# Mutating a nanobody against a fungal Ser-Thr-rich protein

The target was a Ser-Thr-rich glycosyl-phosphatidyl-inositol-anchored membrane family-domain-containing protein from Agaricales.

Target sequence: MKFFATLLASSFTVATVAAQFGSALVINTPARLVEGQSALLTWSGGVAPYELSVQAGNAPGKTLEDLGKQDGTSFTWQVDIAAGTSVEFEVVDSAGSVAQSAAVTIQ

Starting nanobody, numbered sequentially along the chain: QVQLVESGGGSVQPGGSLRLSCVVSGYLSSLYKVGWFRQVPGKGLEWVSGILVGSDKTYYADSVKGRFTISQDNAKNTVYLQMNSLKPEDTAMYYCAAHTRSSRFGGPPDYWGKGTQVTVSS

All structures and binding effects here are computed predictions, untested by experiment.

## 1. K33R, L52R and K57R

The starting nanobody was the first reference. Its K33 hydrogen-bonded to the backbone of target G96, and L52 grazed target Q100. K57 lay against target P60 and G61 and formed a salt bridge with E90.

Predicted binding was stronger, and this variant became the reference. In a shifted pose, R33 rested on target V98, R52 hydrogen-bonded to the P60 backbone, and R52 and R57 both paired with E90. Binder Y32 gained a hydrogen bond to target Q100, and G106 replaced F105 as the backbone partner of target L25. Extra positive charge near E90 may have helped, but no mutation was tested alone.

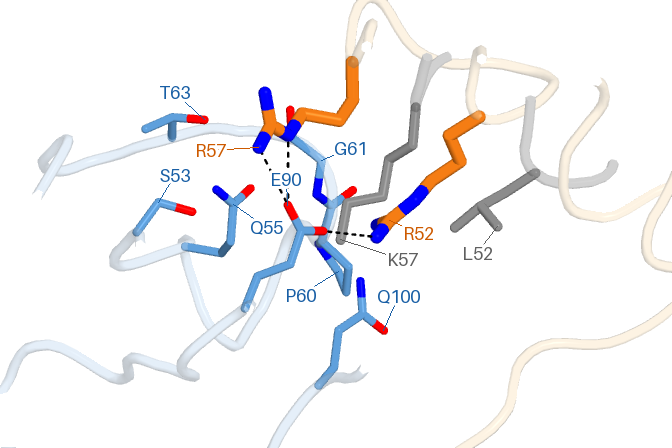
K57R and L52R near target P60, G61 and E90, with old side chains gray, new ones orange and target residues blue. Here and below, any dashes link polar atoms that lie close in one sampled model; only those that persist from model to model count as bonds in the text.

## 2. R33Y and G106S

In the reference, R33 touched target V98, and G106 made a backbone hydrogen bond with target L25.

The pair weakened predicted binding. Y33 still touched V98, but S106 lay against target S97 without the L25 bond. Glycine's flexibility may have suited that backbone pairing, although Y33 could also have been responsible.

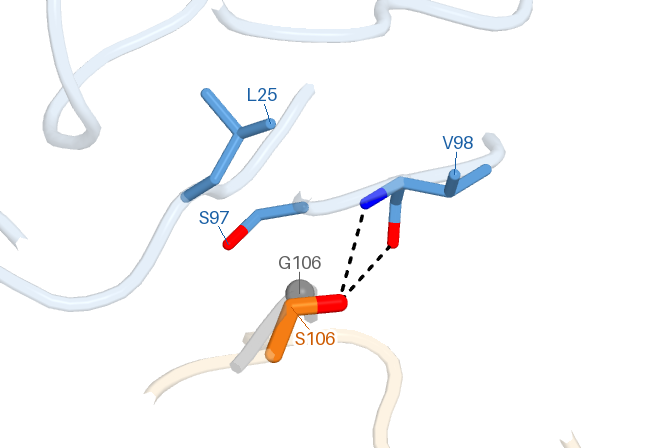
G106S beside target L25, S97 and V98.

## 3. S55R, R57L and P108K

Binder S55 brushed target G61, R57 paired with target E90, and P108 sat against target V17 and F21.

Predicted binding was weaker. The pose moved, leaving R55 without a steady partner and L57 against target P60, while K108 kept proline's neighbors. Neither position 52 nor 57 now paired with E90, a plausible cost, and binder K65 lost its salt bridge to target E51.

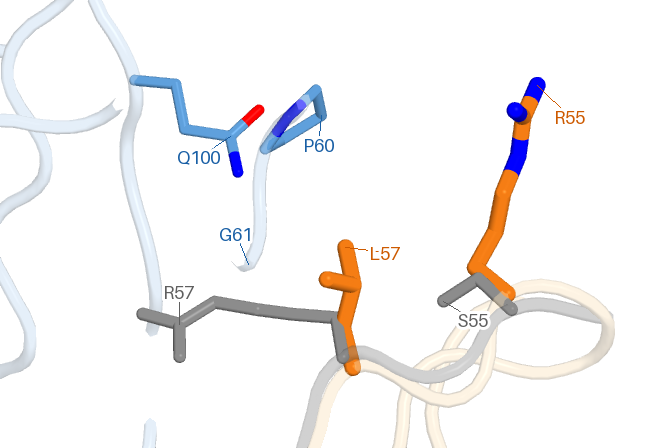
R57L and S55R near target P60 and G61, with the old binder laid onto the new pose.

## 4. R52T, R57Y and Y59W

Binder R52 and R57 formed salt bridges with target E90. Y59 hydrogen-bonded to the same glutamate and lay across target V92 and V98.

This variant had much weaker predicted binding. T52 touched target G61, Y57 hydrogen-bonded to S53, and W59 retained only V92. Binder Y32 and R33 picked up E90, but apparently could not replace its former partners.

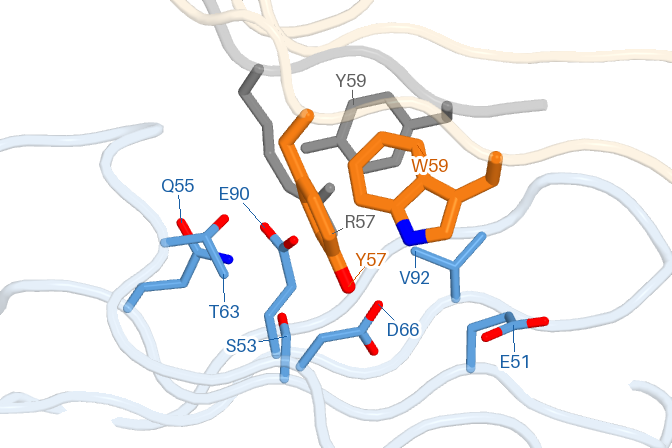
R57Y and Y59W among target S53, T63, E90 and V92.

## 5. Y59K

The reference's Y59 offered a hydroxyl to target E90 and a ring to target V92 and V98.

With lysine, predicted binding was far weaker, and the complex could not be modeled confidently. A positive charge near E90 seemed a poor substitute for a side chain serving both the acid and the nonpolar surface beside it.

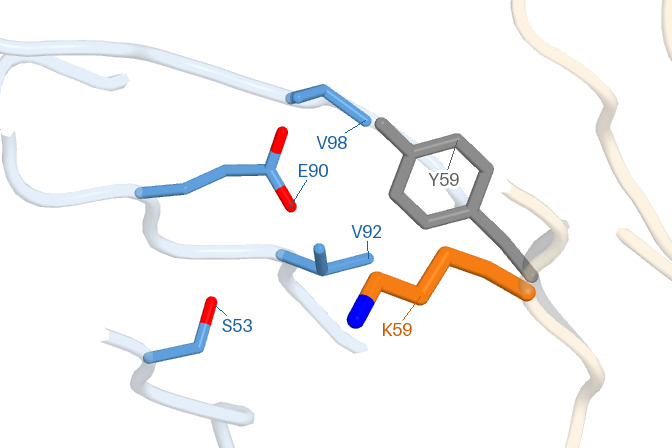
Y59K near target E90, V92 and V98, with the variant laid onto the reference pose.

## 6. R33Y, S55T and G107F

Binder R33 contacted target V98. S55 only skimmed target G61, as G107 did target F21 and S97.

Together the mutations greatly weakened predicted binding. Yet Y33 added a hydrogen bond to the target G96 backbone, T55 remained peripheral, and F107 reached target A24. These contacts did not explain the loss.

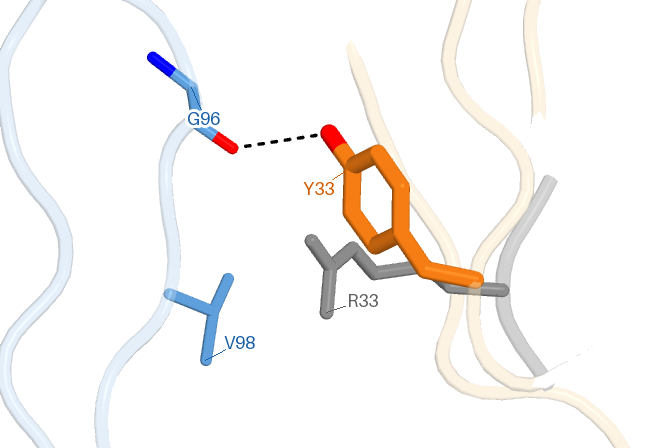
R33Y beside target G96 and V98.

## 7. R52T, R104M and P108Y

Binder R52 engaged target P60 and E90, R104 lightly touched target L25, V26, A99 and Q100, and P108 met target V17 and F21.

Predicted binding came out weaker. In a shifted pose, Y108 covered target V17, A18 and F21, but T52 had no steady contact and M104 only grazed V98. Binder G106 also lost its bond to target L25, so the cause could have lain in either loop.

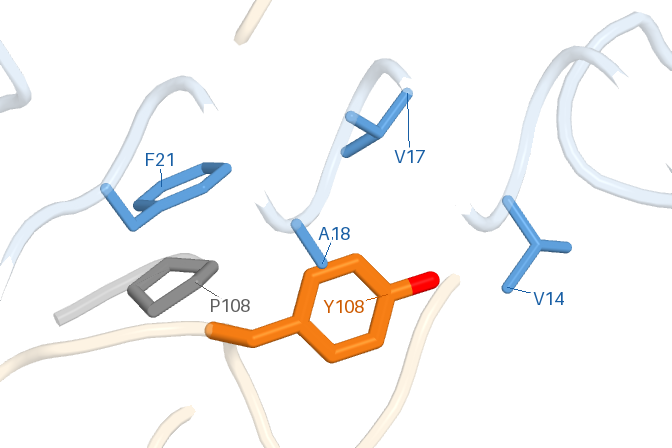
P108Y beside target V17, A18 and F21.

## 8. R57D

The reference's R57 rested on target G61 and formed a salt bridge with E90.

Reversing its charge made predicted binding much weaker, and no reliable pose emerged. Aspartate probably both forfeited the salt bridge and repelled the target's glutamate.

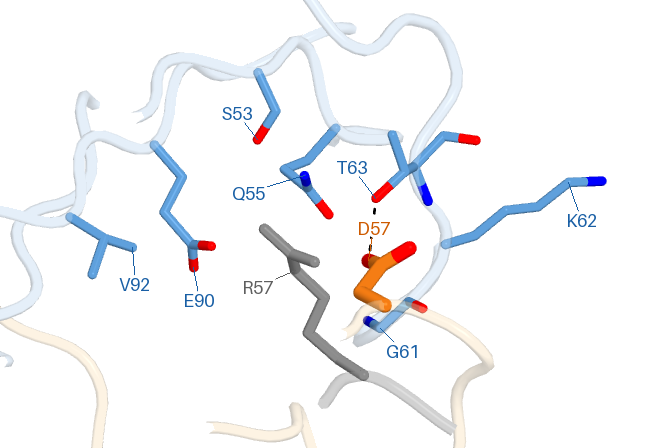
R57D near target Q55, G61 and E90.

## 9. Y32A

Binder Y32, in CDR1, hydrogen-bonded to target Q100.

Alanine gave stronger predicted binding, and this variant became the reference. A32 made no steady target contact, so the contacts did not account for the gain. The tyrosine's hydrogen bond was evidently dispensable.

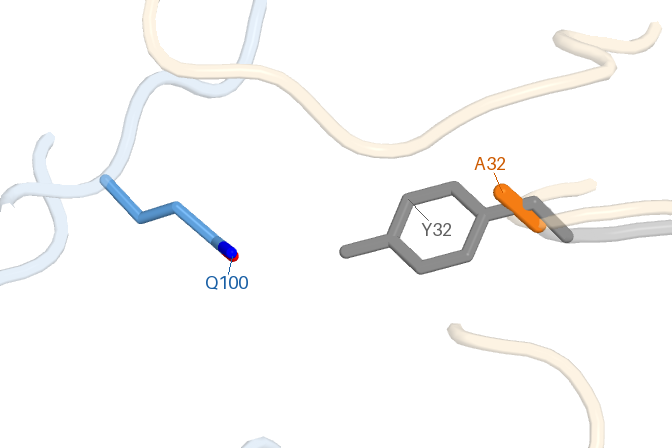
Y32A beside target Q100.

## 10. R57S, R104G and P108T

Binder R57 paired with target E90, R104 loosely bordered the target around L25 and Q100, and P108 touched target F21.

Predicted binding was far weaker, with no dependable pose. Loss of the salt bridge was a likely contributor, though adding a glycine and removing a proline could also have loosened CDR3.

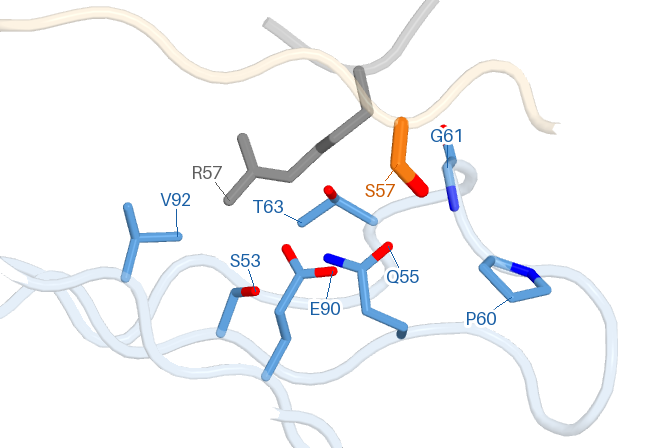
R57S near target P60, G61 and E90.

## 11. R33Y, R101L and G106N

Binder R33 lay against target V98, R101 had no steady partner, and G106 paired with the target L25 backbone.

The result was weaker predicted binding. Y33 traded V98 for a hydrogen bond to target G96, L101 remained unengaged, and N106 both touched and hydrogen-bonded to L25. Since an L25 bond survived, the contacts offered no clear explanation.

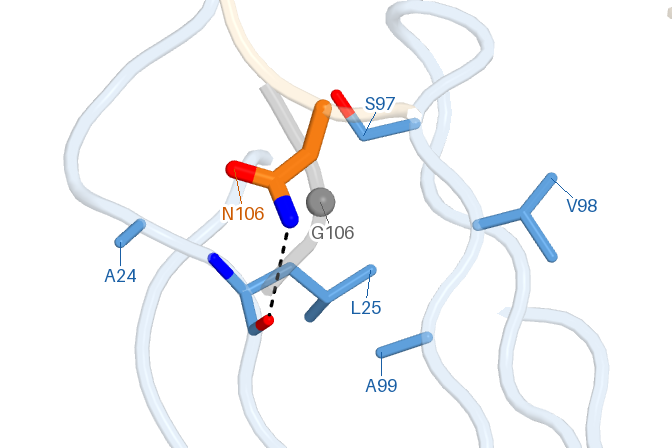
G106N beside target A24, L25 and S97.

## 12. P109K

Binder P109, in CDR3, sat against the ring of target F21.

Lysine left predicted binding much weaker and the pose uncertain. A flexible, charged side chain probably suited this aromatic surface poorly, and proline may also have held the loop in shape.

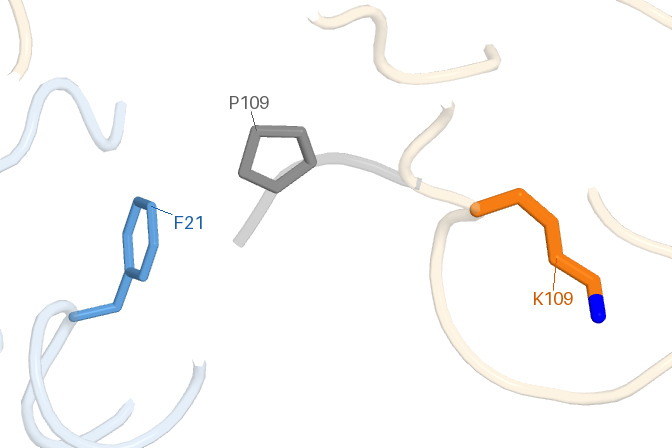
P109K beside target F21, with the variant laid onto the reference pose.

## 13. R33K, D56G and R57K

Binder R33 touched target V98, D56 had no steady contact, and R57 engaged target G61 and E90.

Predicted binding became far weaker, and the binder could not be placed confidently. Both lysines had been present in the starting complex, so lysine itself did not preclude a pose. They may have fitted the newer arrangement poorly, or G56 may have unsettled CDR2.

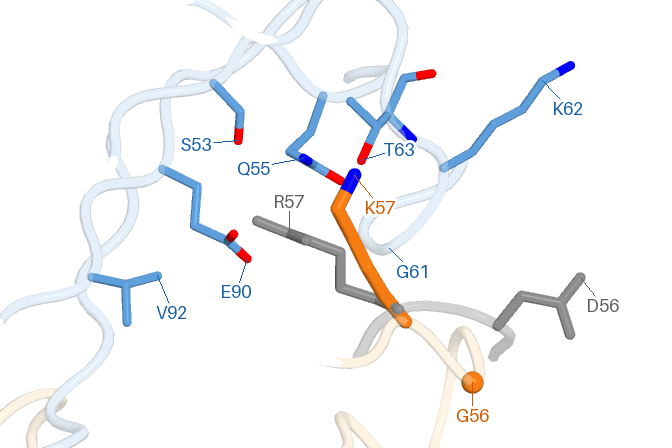
R57K and D56G near target G61 and E90, with the variant laid onto the reference pose.

## 14. Y59R

Binder Y59 hydrogen-bonded to target E90 while covering V92 and V98.

Arginine greatly weakened predicted binding. R59 lay against target E51 and V92, without the E90 bond or the V98 contact, although binder R33 gained a salt bridge to E90. As with lysine, charge apparently could not replace tyrosine's shape and hydroxyl.

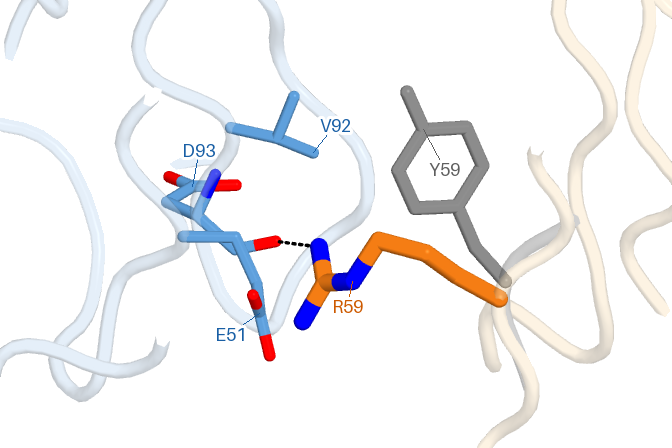
Y59R near target E51, V92 and D93, with the old binder laid onto the new pose.

## 15. R33Y, Y59F and S103M

Binder R33 met target V98, Y59 spanned target E90, V92 and V98, and S103 brushed target V98 to Q100.

Predicted binding was much weaker. F59 kept only V92, even as Y33 hydrogen-bonded to E90 and M103 made a backbone bond with Q100. The missing hydroxyl at 59 was a reasonable suspect, but R33Y had also accompanied weaker predicted binding in every earlier appearance.

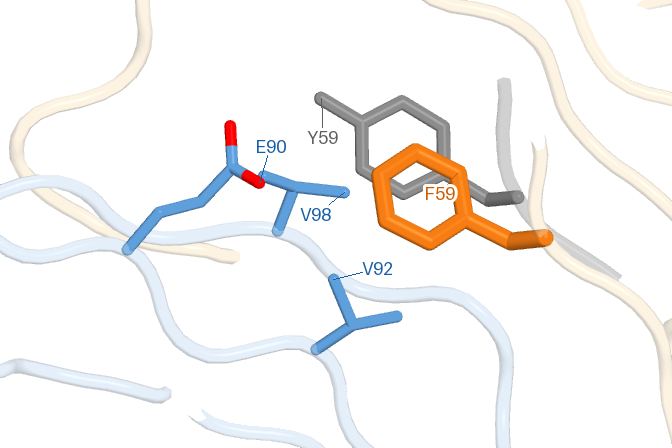
Y59F beside target E90, V92 and V98.

## 16. F105I and Y111K

In CDR3, F105 rested on target V26, while Y111 made no steady contact.

The pair strengthened predicted binding, and this variant became the reference. I105 kept V26, and K111 remained unengaged. Binder R104 settled against target Q100 and A102, while R52 lost its salt bridge to target E90. A better seating of CDR3 may have produced the gain, which could not be assigned to either mutation.

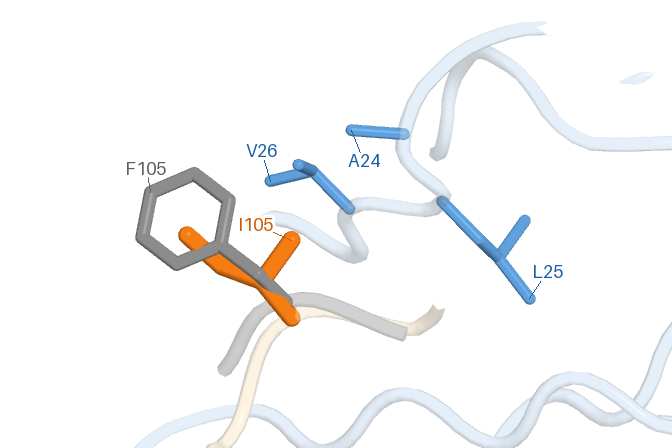
F105I beside target A24, L25 and V26.

## 17. P109A

The reference's P109 contacted target F21.

With alanine, predicted binding was far weaker. A109 had no steady partner, and binder R104 lost a backbone hydrogen bond to target Q100, although W112 reached target F12. Together with P109K, this suggested that proline both covered F21 and organized CDR3.

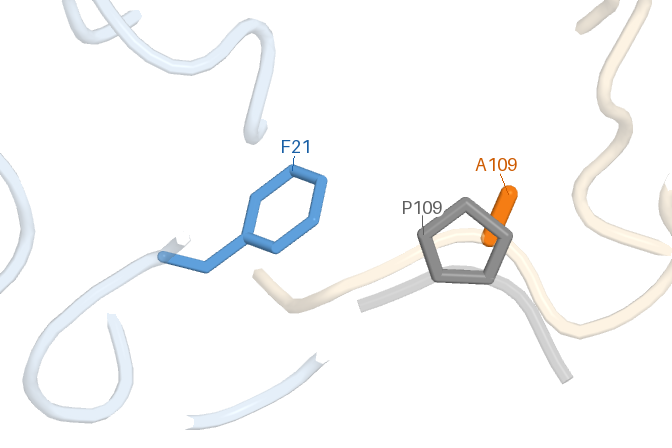
P109A beside target F21.

## 18. R57T and G107D

Binder R57 formed a salt bridge with target E90, and G107 lay close to target F21 and S97.

Much weaker predicted binding followed, without a credible pose. Threonine could not supply the salt bridge, and aspartate may have been unwelcome near F21, but their effects were not separated.

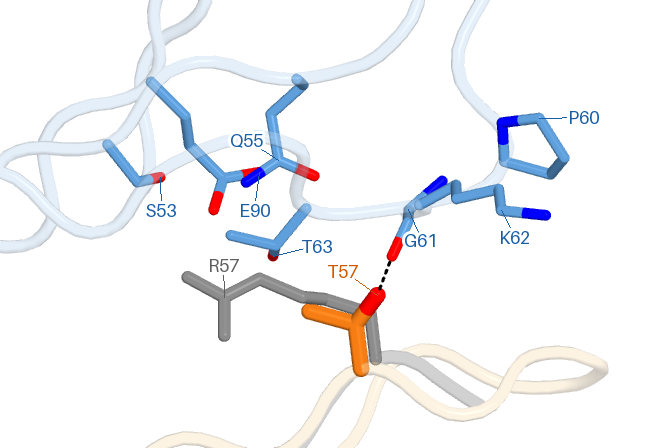
R57T near target P60, G61 and E90.

## The final design and the target's preferences

Variant 16 was the best overall, with a confidently modeled interface and far stronger predicted binding than the start. It carried Y32A, K33R, L52R, K57R, F105I and Y111K.

Final sequence: QVQLVESGGGSVQPGGSLRLSCVVSGYLSSLARVGWFRQVPGKGLEWVSGIRVGSDRTYYADSVKGRFTISQDNAKNTVYLQMNSLKPEDTAMYYCAAHTRSSRIGGPPDKWGKGTQVTVSS

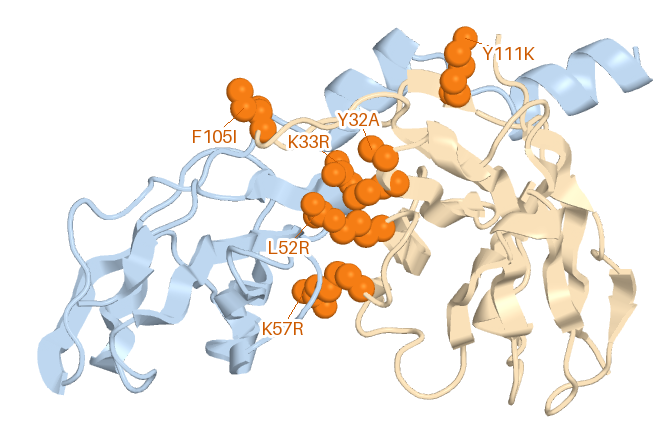
The whole final complex, with the target pale blue, the binder pale orange and side chains that differ from the start as orange spheres.

Around target E90, the predictions favored arginine at binder position 57 for a salt bridge, and tyrosine at 59 to bond with the acid while covering V92 and V98. Binder R52 against target P60 and R33 against V98 were also retained, although neither was tested alone and the R52 salt bridge proved dispensable.

At target F21, the predictions favored proline at binder position 109, within a nonpolar patch that included P108 and framework F37. Elsewhere in CDR3, the best design used backbone hydrogen bonds from G106 to target L25 and from R104 to Q100, with the nonpolar I105 against V26. Alanine was preferred to tyrosine at binder position 32.

The clearest mutations to avoid, by these predictions, were aspartate at 57, lysine or arginine at 59, and lysine or alanine at 109. Tyrosine at 33 and replacements for G106, G107 or P108 were also disfavored, but only ever in combination with other mutations.